# Fitting a minibinder to the surface of BioD

How does a small protein grip a surface where greasy side chains sit among histidines and charged groups? It has to cover the nonpolar parts while offering partners to the polar atoms it shields from water. That is the problem at this largely helical site on BioD, the ATP-dependent dethiobiotin synthetase from Bacillales.

Target sequence: MAQHFWIAGTDTNVGKTLVTSYFMQYFQSKGFHTIPYKPVQTGVVFQNATEPYSDSEFYKLYSKETLLNEHINSYSFKEPASPHYAAKLEGKEIEEKHILKHIHFLKNAYDYVICEGAGGLYVPLSVQRNYHLLDLIHHTGLPVVLTAGTKVGTINHTLLSINALKANHIPIIGIVFNGYEGTEVEKDNMSTISRITDLPSIVIPKLNNLSDLKYINLENKDFMERIATI

The 80-residue starting binder: DDDDELIKEVMEEAFQLGIFRDLLLSGGDDEEVDRIVSDMLYEFIKKKLGDELSDGEIRLMTSVIMYRVLRYRDRRRRRR

Predicted structure:
């Protein structure tokens, strides 16, 4: 059974954190010890947050078990910038060996490690070494759930992401379409992507209240079985 | 994998040294016992691997192993 996987996105702001939290709750509700892991968190407010929640705070808010900060992140930067630049501004370097070791340690303690990516696949972790999130995903050997939007442009962005994953021989569990508002354009976008890719998908509606996440019932048996088998 | 063997070796040696004994025998109602055992495990890992792991990685390994041992203790109690 494949117990560990990535939540990647076609772009920034497609809802990776919401999707990560959904799968966290899903597996926790079934009695599995599950840790959401964001290797590099940026824009962290350490003292009195004016931004309501960092990714790690969001996970904690919706987790059914106590989450340990030291398990959730390898790097946390205050600067609201891309990972490599946030590290540079704080006089640090992101070391992928440390991230890989962190994931390895987590896999020895949790039934599910759900790794959340930053931005899209080609987000640099080191510009100098030409090392991107895609390289990190590849080096973990873990499969990917791809988060995509539903609006105009998503067909292009989703297919580009899928092609990048396939070119690197990274198994794709399926696609999660987030933020569905019920329009015919959105239905056509999702149908077109599904036809072209032949990948299973889950659709998450646009939520008025994030607390409604717990009421979403995504009964795609094929998708859930691929998490276990791919 | 070398990292799998390392964690297994650390856990086996820590068990042999009795580091987890008070944790496993306690009623689970004493956070002081948990903290003392965690501190003992940290110092053991630091002594064993301090030349190979950063201090942050030692603290992480300590935290992960403690989580796993506490999870094991909780399962034993539910079977009663």
């Amino acid at each position: 059974m494949a117990q560990h996987f990535w939540i990647a996105g076609t772009d920034t702001n497609v809802g990776k954190t919401l999707v990560t939290s959904y799968f966290m709750q899903y597996f926790q509700s079934k009695g599995f010890h599950t840790i959401p892991y964001k290797p590099v968190q940026t824009g962290v407010v350490f003292q009195n947050a004016t931004e309501p929640y960092s990714d790690s705070e969001f996970y904690k808010l919706y987790s059914k078990e106590t989450l340990l900060n030291e398990h959730i992140n390898s790097y946390s930067f205050k600067e609201p910038a891309s990972p490599h630049y946030a590290a540079k501004l704080e006089g640090k370097e992101i070391e992928e060996k440390h991230i890989l070791k962190h994931i390895h340690f987590l896999k020895n303690a949790y039934d599910y490690v759900i790794c959340e990516g930053a931005g899209g696949l080609y987000v640099p972790l080191s510009v100098q070494r030409n090392y991107h999130l895609l390289d990190l995903i590849h080096h973990t050997g873990l499969p990917v759930v791809l988060t995509a939007g539903t609006k105009v442009g998503t067909i292009n962005h989703t297919l580009l992401s899928i092609n990048a994953l396939k070119a690197n021989h990274i198994p794709i569990i399926g696609i999660v379409f987030n933020g569905y508002e019920g329009t015919e354009v959105e239905k056509d976008n999702m149908s077109t992507i599904s036809r072209i890719t032949d990948l299973p998908s889950i659709v998450i509606p646009k939520l008025n209240n994030l607390s409604d996440l717990k009421y979403i019932n995504l009964e795609n048996k094929d998708f859930m079985e691929r998490i276990a088998t791919i | 994998d070398d990292d799998d063997e390392l964690i297994k070796e650390v856990m086996e040696e820590a068990f042999q040294l009795g580091i987890f004994r008070d944790l496993l025998l306690s009623g689970g109602d004493d956070e002081e016992v948990d903290r003392i055992v965690s501190d003992m495990l940290y110092e053991f890992i630091k002594k064993k691997l301090g030349d190979e792991l950063s201090d942050g990685e030692i603290r992480l390994m300590t935290s992960v192993i403690m989580y796993r041992v506490l999870r094991y203790r909780d399962r034993r109690r539910r079977r009663r």

Every structure here, and every gain, loss or tie, is a computational estimate rather than a measurement. Each mutant is made from the running best, initially the starting binder, and its swaps carry forward only if it comes out ahead.

## Helices 1 and 4, the binder's contact face

Where does the D3T, M61V mutant stand relative to the running best?

Prediction: Level. The binder's T3 keeps the aspartate's contact with target H104 and adds target F105, which V61 touches as methionine did. Binder D4 and E57 lose some contacts, perhaps offsetting the addition.

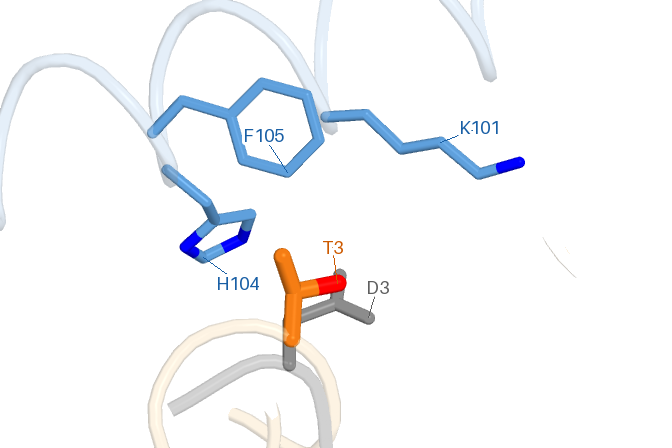
D3T, with the old side chain gray, the new one orange, and target K101, H104 and F105 blue. The close-ups each come from a single predicted structure, whose polar contacts are dashed; the text counts only contacts that most of the models share.

Gain, loss or no change from L60S, Y67W and R71N?

Prediction: A large loss. In the starting binder, L60 rests on target H102 and F105, Y67 hydrogen-bonds to target H33 and E65, and R71 forms a salt bridge with target D111. The mutant has no reliable docked structure, and the blame cannot be divided.

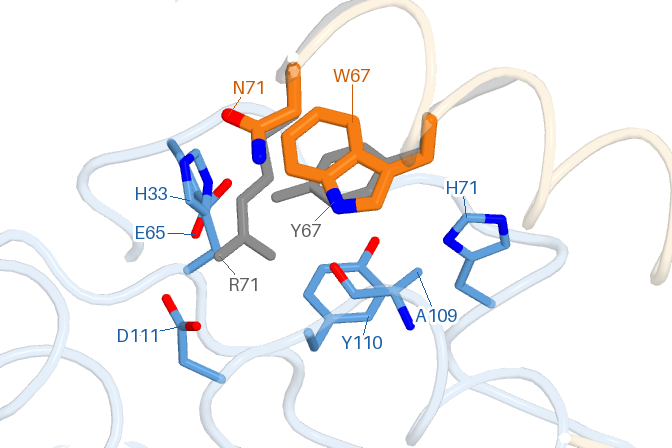
Y67W and R71N overlaid on the earlier pose, near target H33, E65 and D111.

Will the target be bound less tightly after D3Y and M61L?

Prediction: No, more tightly. Where the binder's aspartate met only target H104, Y3 lies against K101, H104 and F105. Binder L61 retains the contact with target F105, and binder L53 joins it. Better burial of that greasy ring may explain the gain, though neither swap is isolated. Both enter the running best.

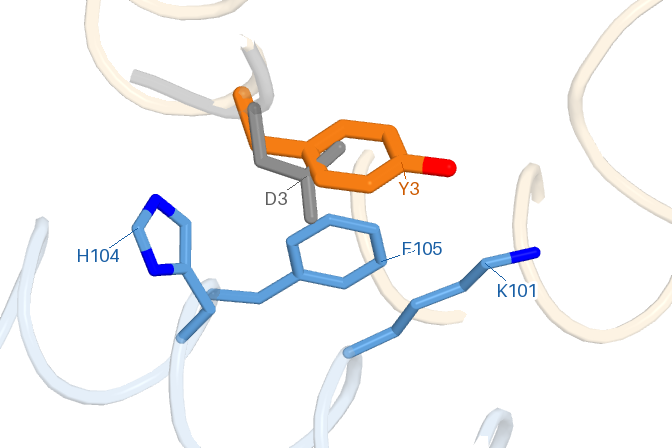
D3Y beside target K101, H104 and F105.

## Helix 3, behind the contact face

In what direction, if any, would E31G and I36A move binding?

Prediction: It stays put. Neither binder position makes steady contact with the target before or after, which probably explains why smaller side chains are tolerated.

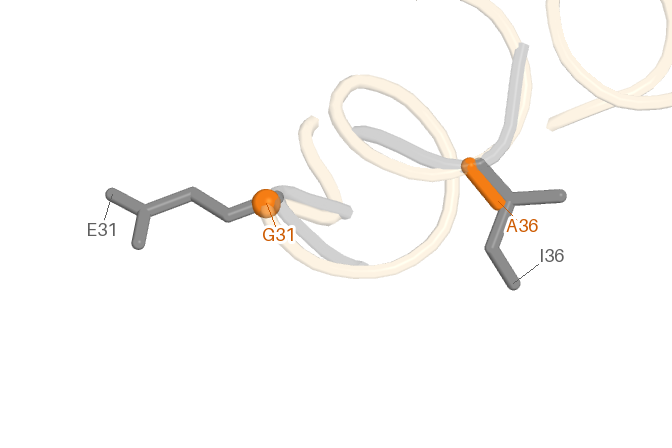
E31G and I36A, with no target residue close enough to draw.

## Along helix 4 and its neighbors

True or false: E52L, E57D and S63A would impair recognition of the target?

Prediction: True, severely. Binder E52 only grazes target K101, but E57 forms a salt bridge with that lysine and a hydrogen bond to target H98. Binder S63 hydrogen-bonds to target E70 and H71. Aspartate has less reach and alanine has no hydroxyl, so these links may fail, but there is no dependable pose to check.

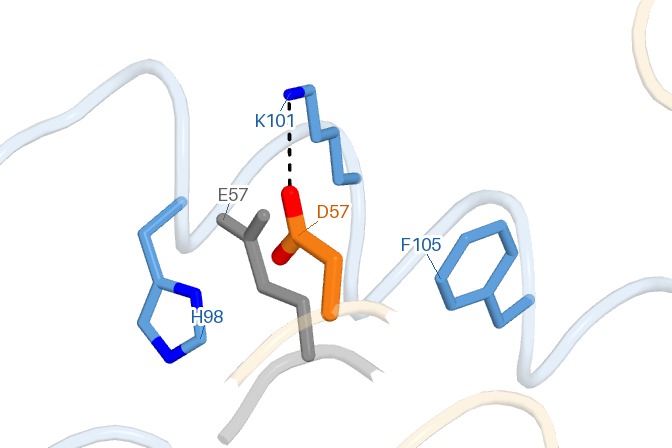
E57D with target H98, K101 and F105.

Imagine the running best with only D1Y and V64H changed. How would its affinity compare?

Prediction: Much lower. Binder D1 merely brushes target H104, whereas V64 nestles against target H71 and F105. The mutant cannot be placed with confidence. A larger, polar histidine in valine's spot seems the likelier cause.

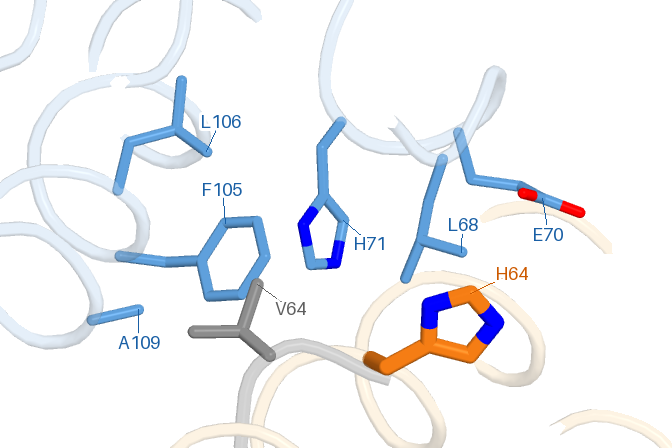
V64H among target residues including H71, F105 and L106.

Do S63F and R71A bring a gain, a loss or no change?

Prediction: A large loss. Phenylalanine removes the binder hydroxyl that bonds to target E70 and H71, while alanine removes the charge paired with target D111. Either could matter, and no convincing complex emerges.

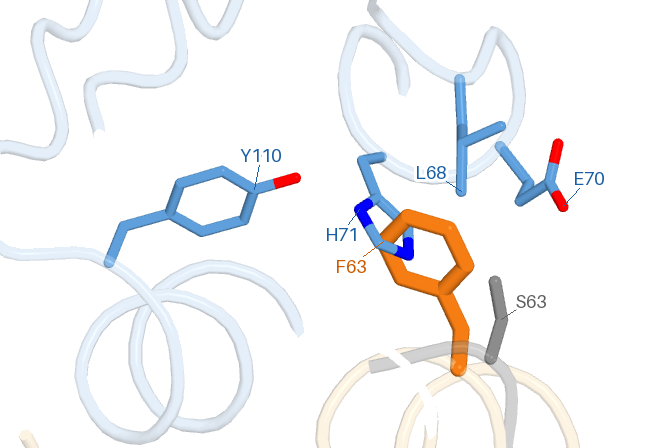
S63F overlaid on the earlier pose, near target L68, E70, H71 and Y110.

Is the target held less tightly after D4Y, S63Y and R71Y?

Prediction: Yes, far less tightly. Bulky rings replace binder residues that bond to target H104 (from D4), E70 and H71 (from S63), and D111 (from R71). Crowding and lost polar pairing are plausible, although the mutant's pose is too uncertain to tell.

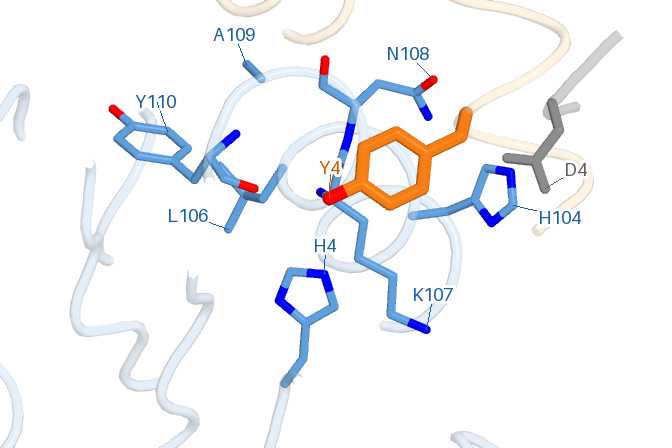
D4Y overlaid on the earlier pose, with nearby target residues including H104 and N108.

Which way, if any, do Y67F and R71M move binding?

Prediction: Downward. Binder F67 still meets target H71 and Y110 but lacks the hydroxyl for bonding to H33 and E65. Binder M71 stays against target H33, yet loses arginine's hydrogen bonds and its salt bridge to target D111. Packing alone seems a poor substitute here.

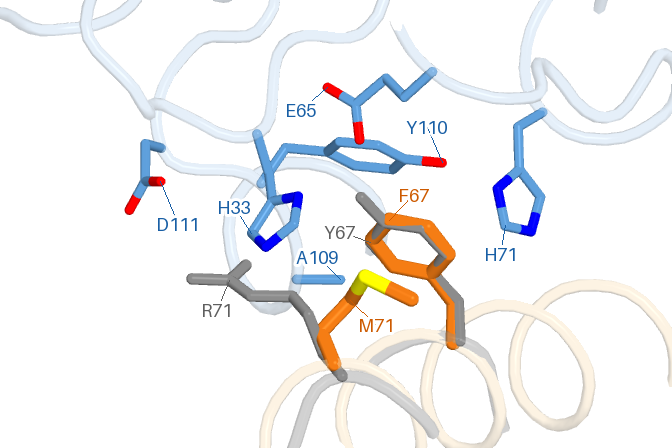
Y67F and R71M near target H33, E65, Y110 and D111.

Suppose we claim that L61F and Y67R impair recognition. Does that hold?

Prediction: Yes, by a wide margin. Binder F61 touches target F105 as leucine did. Binder R67, however, gives up tyrosine's hydrogen bonds and only skims target T66, H71 and Y110, and binder S63 loses its bond to target E70. The contacts point toward position 67, where a flexible chain replaces a flat ring.

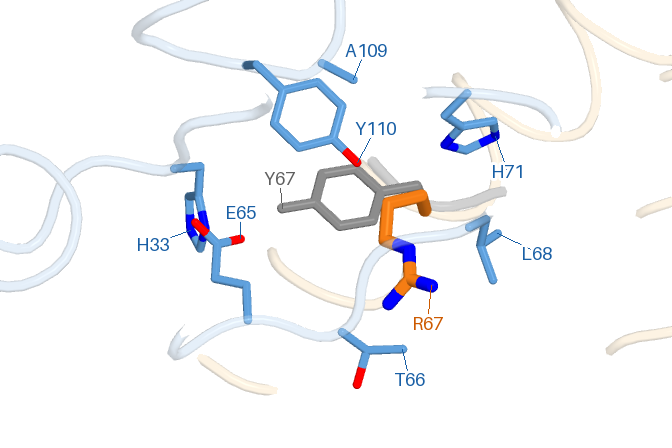
Y67R with target residues including H33, E65, H71 and Y110.

Picture a version differing only by L60F and Y67L. How does its affinity compare?

Prediction: Lower. Binder F60 adds target H71 and L106 to leucine's contacts, but L67 keeps only target Y110 of tyrosine's partners. Binder S63 gains packing against target H71 while losing its bond to E70. The extra packing apparently cannot repay what is lost.

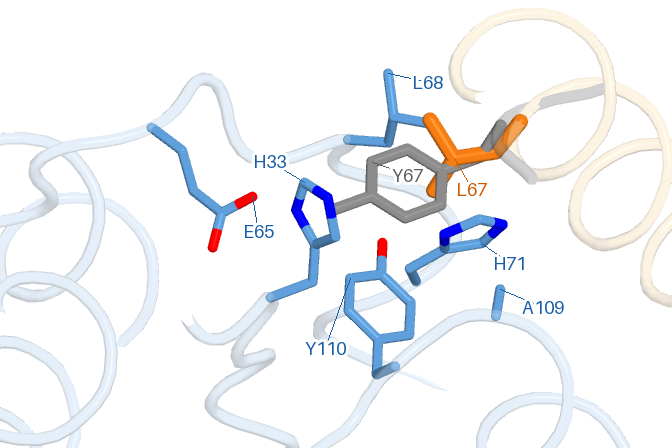
Y67L near target H33, E65, H71 and Y110.

## The binder's N-terminal edge

Where does the D4K, E52V mutant stand against the running best?

Prediction: Level. Binder K4 drops aspartate's hydrogen bonds to target H104 and just brushes N108, while binder position 52 still only grazes target K101. Those hydrogen bonds look dispensable, perhaps because water can replace them at an edge.

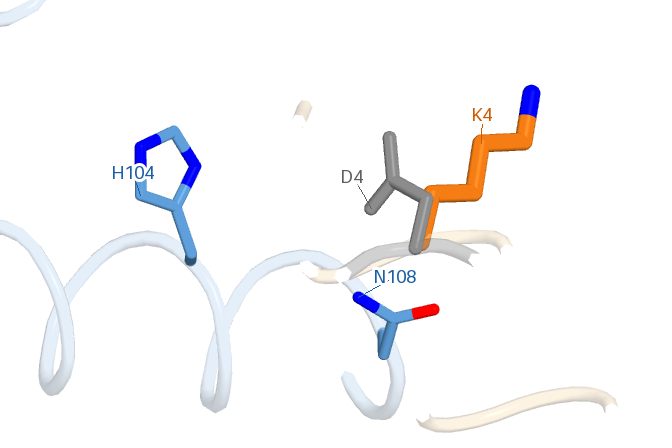
D4K beside target H104 and N108.

Gain, loss or no change from D2I, D4A and R80Q?

Prediction: Gain, and all three swaps join the running best. The contacts do not explain it. Binder A4 trades hydrogen bonds with target H104 for a glancing touch on N108, and binder positions 2 and 80 have no steady target partner before or after.

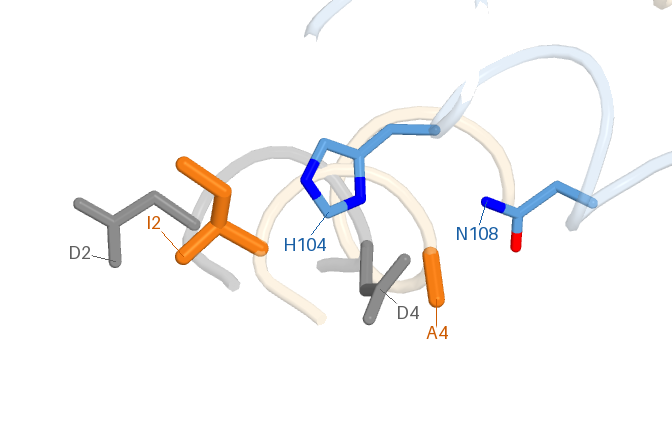
D4A and D2I with target H104 and N108.

Will I7T, S26A and D30Q loosen the hold on the target?

Prediction: Yes, it loosens. Binder I7 lies against target F105 and N108, but the smaller, more polar threonine keeps only N108. The other swaps sit in loop positions without steady target contact, making the lost hydrophobic packing the main suspect.

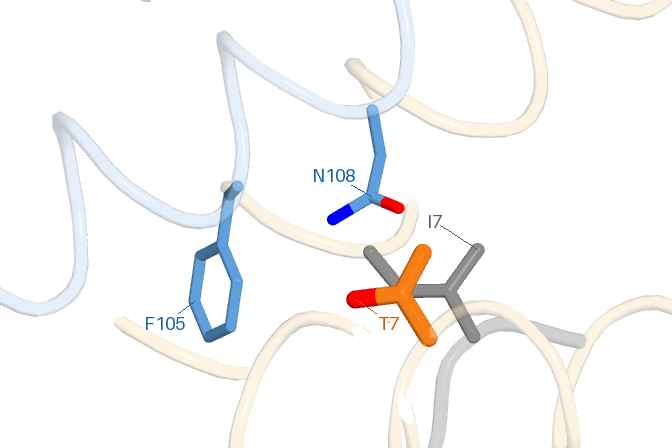
I7T beside target F105 and N108.

In what direction, if any, does binding move when I7T comes with G56P?

Prediction: Downward. Binder T7 again loses target F105. Position 56 in binder helix 4 has no lasting target contact either way, though binder R68 stops packing against target A109. Proline may contribute, but the repeated loss strengthens the case for isoleucine at 7.

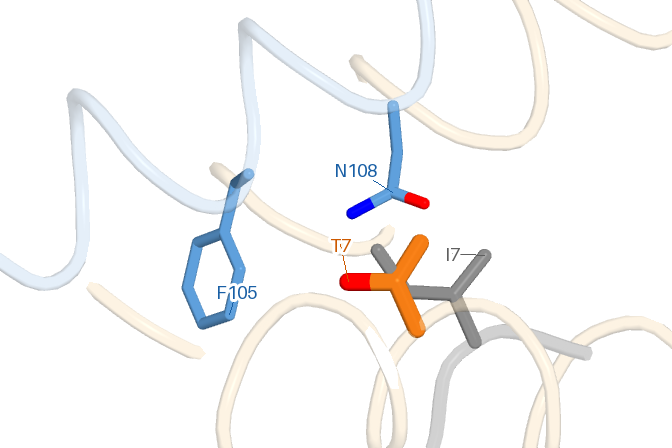
I7T in this mutant, with target F105 and N108.

## Across the interface and its surroundings

True or false: Y3F, L61M and R71Q would impair recognition?

Prediction: True, greatly. Binder F3 and M61 keep their predecessors' partners, although binder L53 leaves target F105. Binder Q71 hydrogen-bonds to target H33 but loses arginine's links to target D111 and the A109 backbone. Changes in both regions may add up.

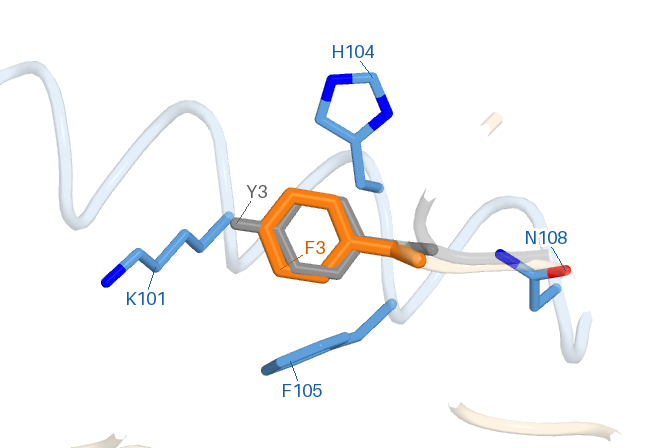
Y3F with target K101, H104, F105 and N108.

Imagine changing only Y67F and R71Q. How would affinity compare?

Prediction: Lower. Binder F67 preserves the ring's packing but loses the hydrogen bonds to target H33 and E65. Binder Q71 touches target H33 without bonding to D111 or A109. Since this drop is smaller than the previous one, R71Q alone probably does not account for that larger loss.

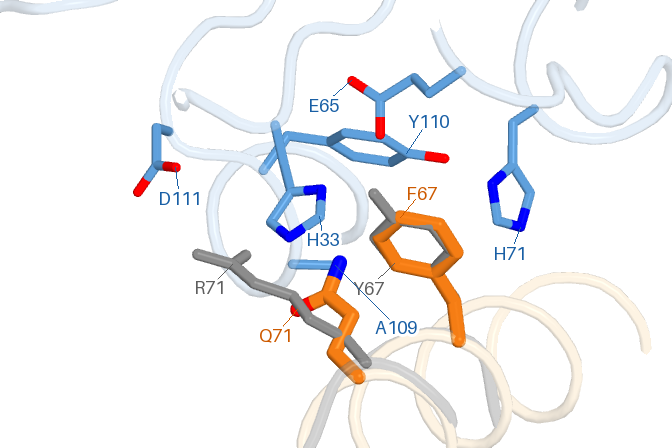
Y67F and R71Q near target H33, E65, A109 and D111.

Is the Q16R, V37T mutant ahead of, behind or level with the running best?

Prediction: Level. These positions in binder helices 1 and 3 make no steady target contact in either version, so the added charge and hydroxyl presumably have little to act on.

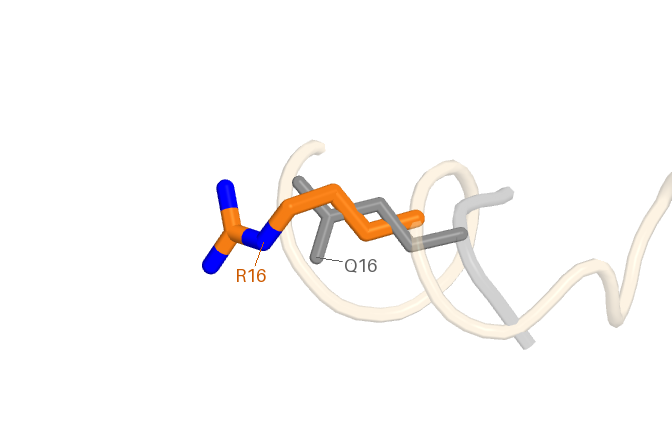
Q16R, with no target residue near enough to draw.

## What this surface wants

The best design overall carries D2I, D3Y, D4A, M61L and R80Q. It is predicted to bind far better than the start, with a confidently modelled interface in which binder D1 hydrogen-bonds to target H104 and N108.

Final sequence: DIYAELIKEVMEEAFQLGIFRDLLLSGGDDEEVDRIVSDMLYEFIKKKLGDELSDGEIRLLTSVIMYRVLRYRDRRRRRQ

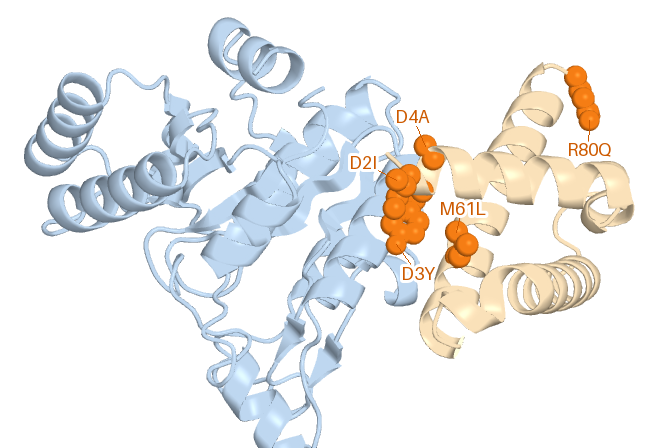
The final complex, with the target pale blue, the binder pale orange and side chains changed from the start as orange spheres.

The predictions favor a hydrophobic collar around target F105, built from binder Y3, I7, L53, L60, L61 and V64. Mutants that put threonine at 7, serine at 60 or histidine at 64 all fall behind.

Around that collar, they favor matched polar groups on the binder: glutamate at 57 for target H98 and K101, a small hydroxyl at 63 for target E70 and H71, tyrosine at 67 for target H33 and E65, and arginine at 71 for target D111 and the A109 backbone. Binder position 4 is more forgiving, as are several positions off the interface.

Because swaps always come in groups, each preference is an inference. Taken together, the predictions favor keeping target F105 covered, and argue against shortening binder E57, adding bulk at S63, replacing Y67 or removing the charge of R71.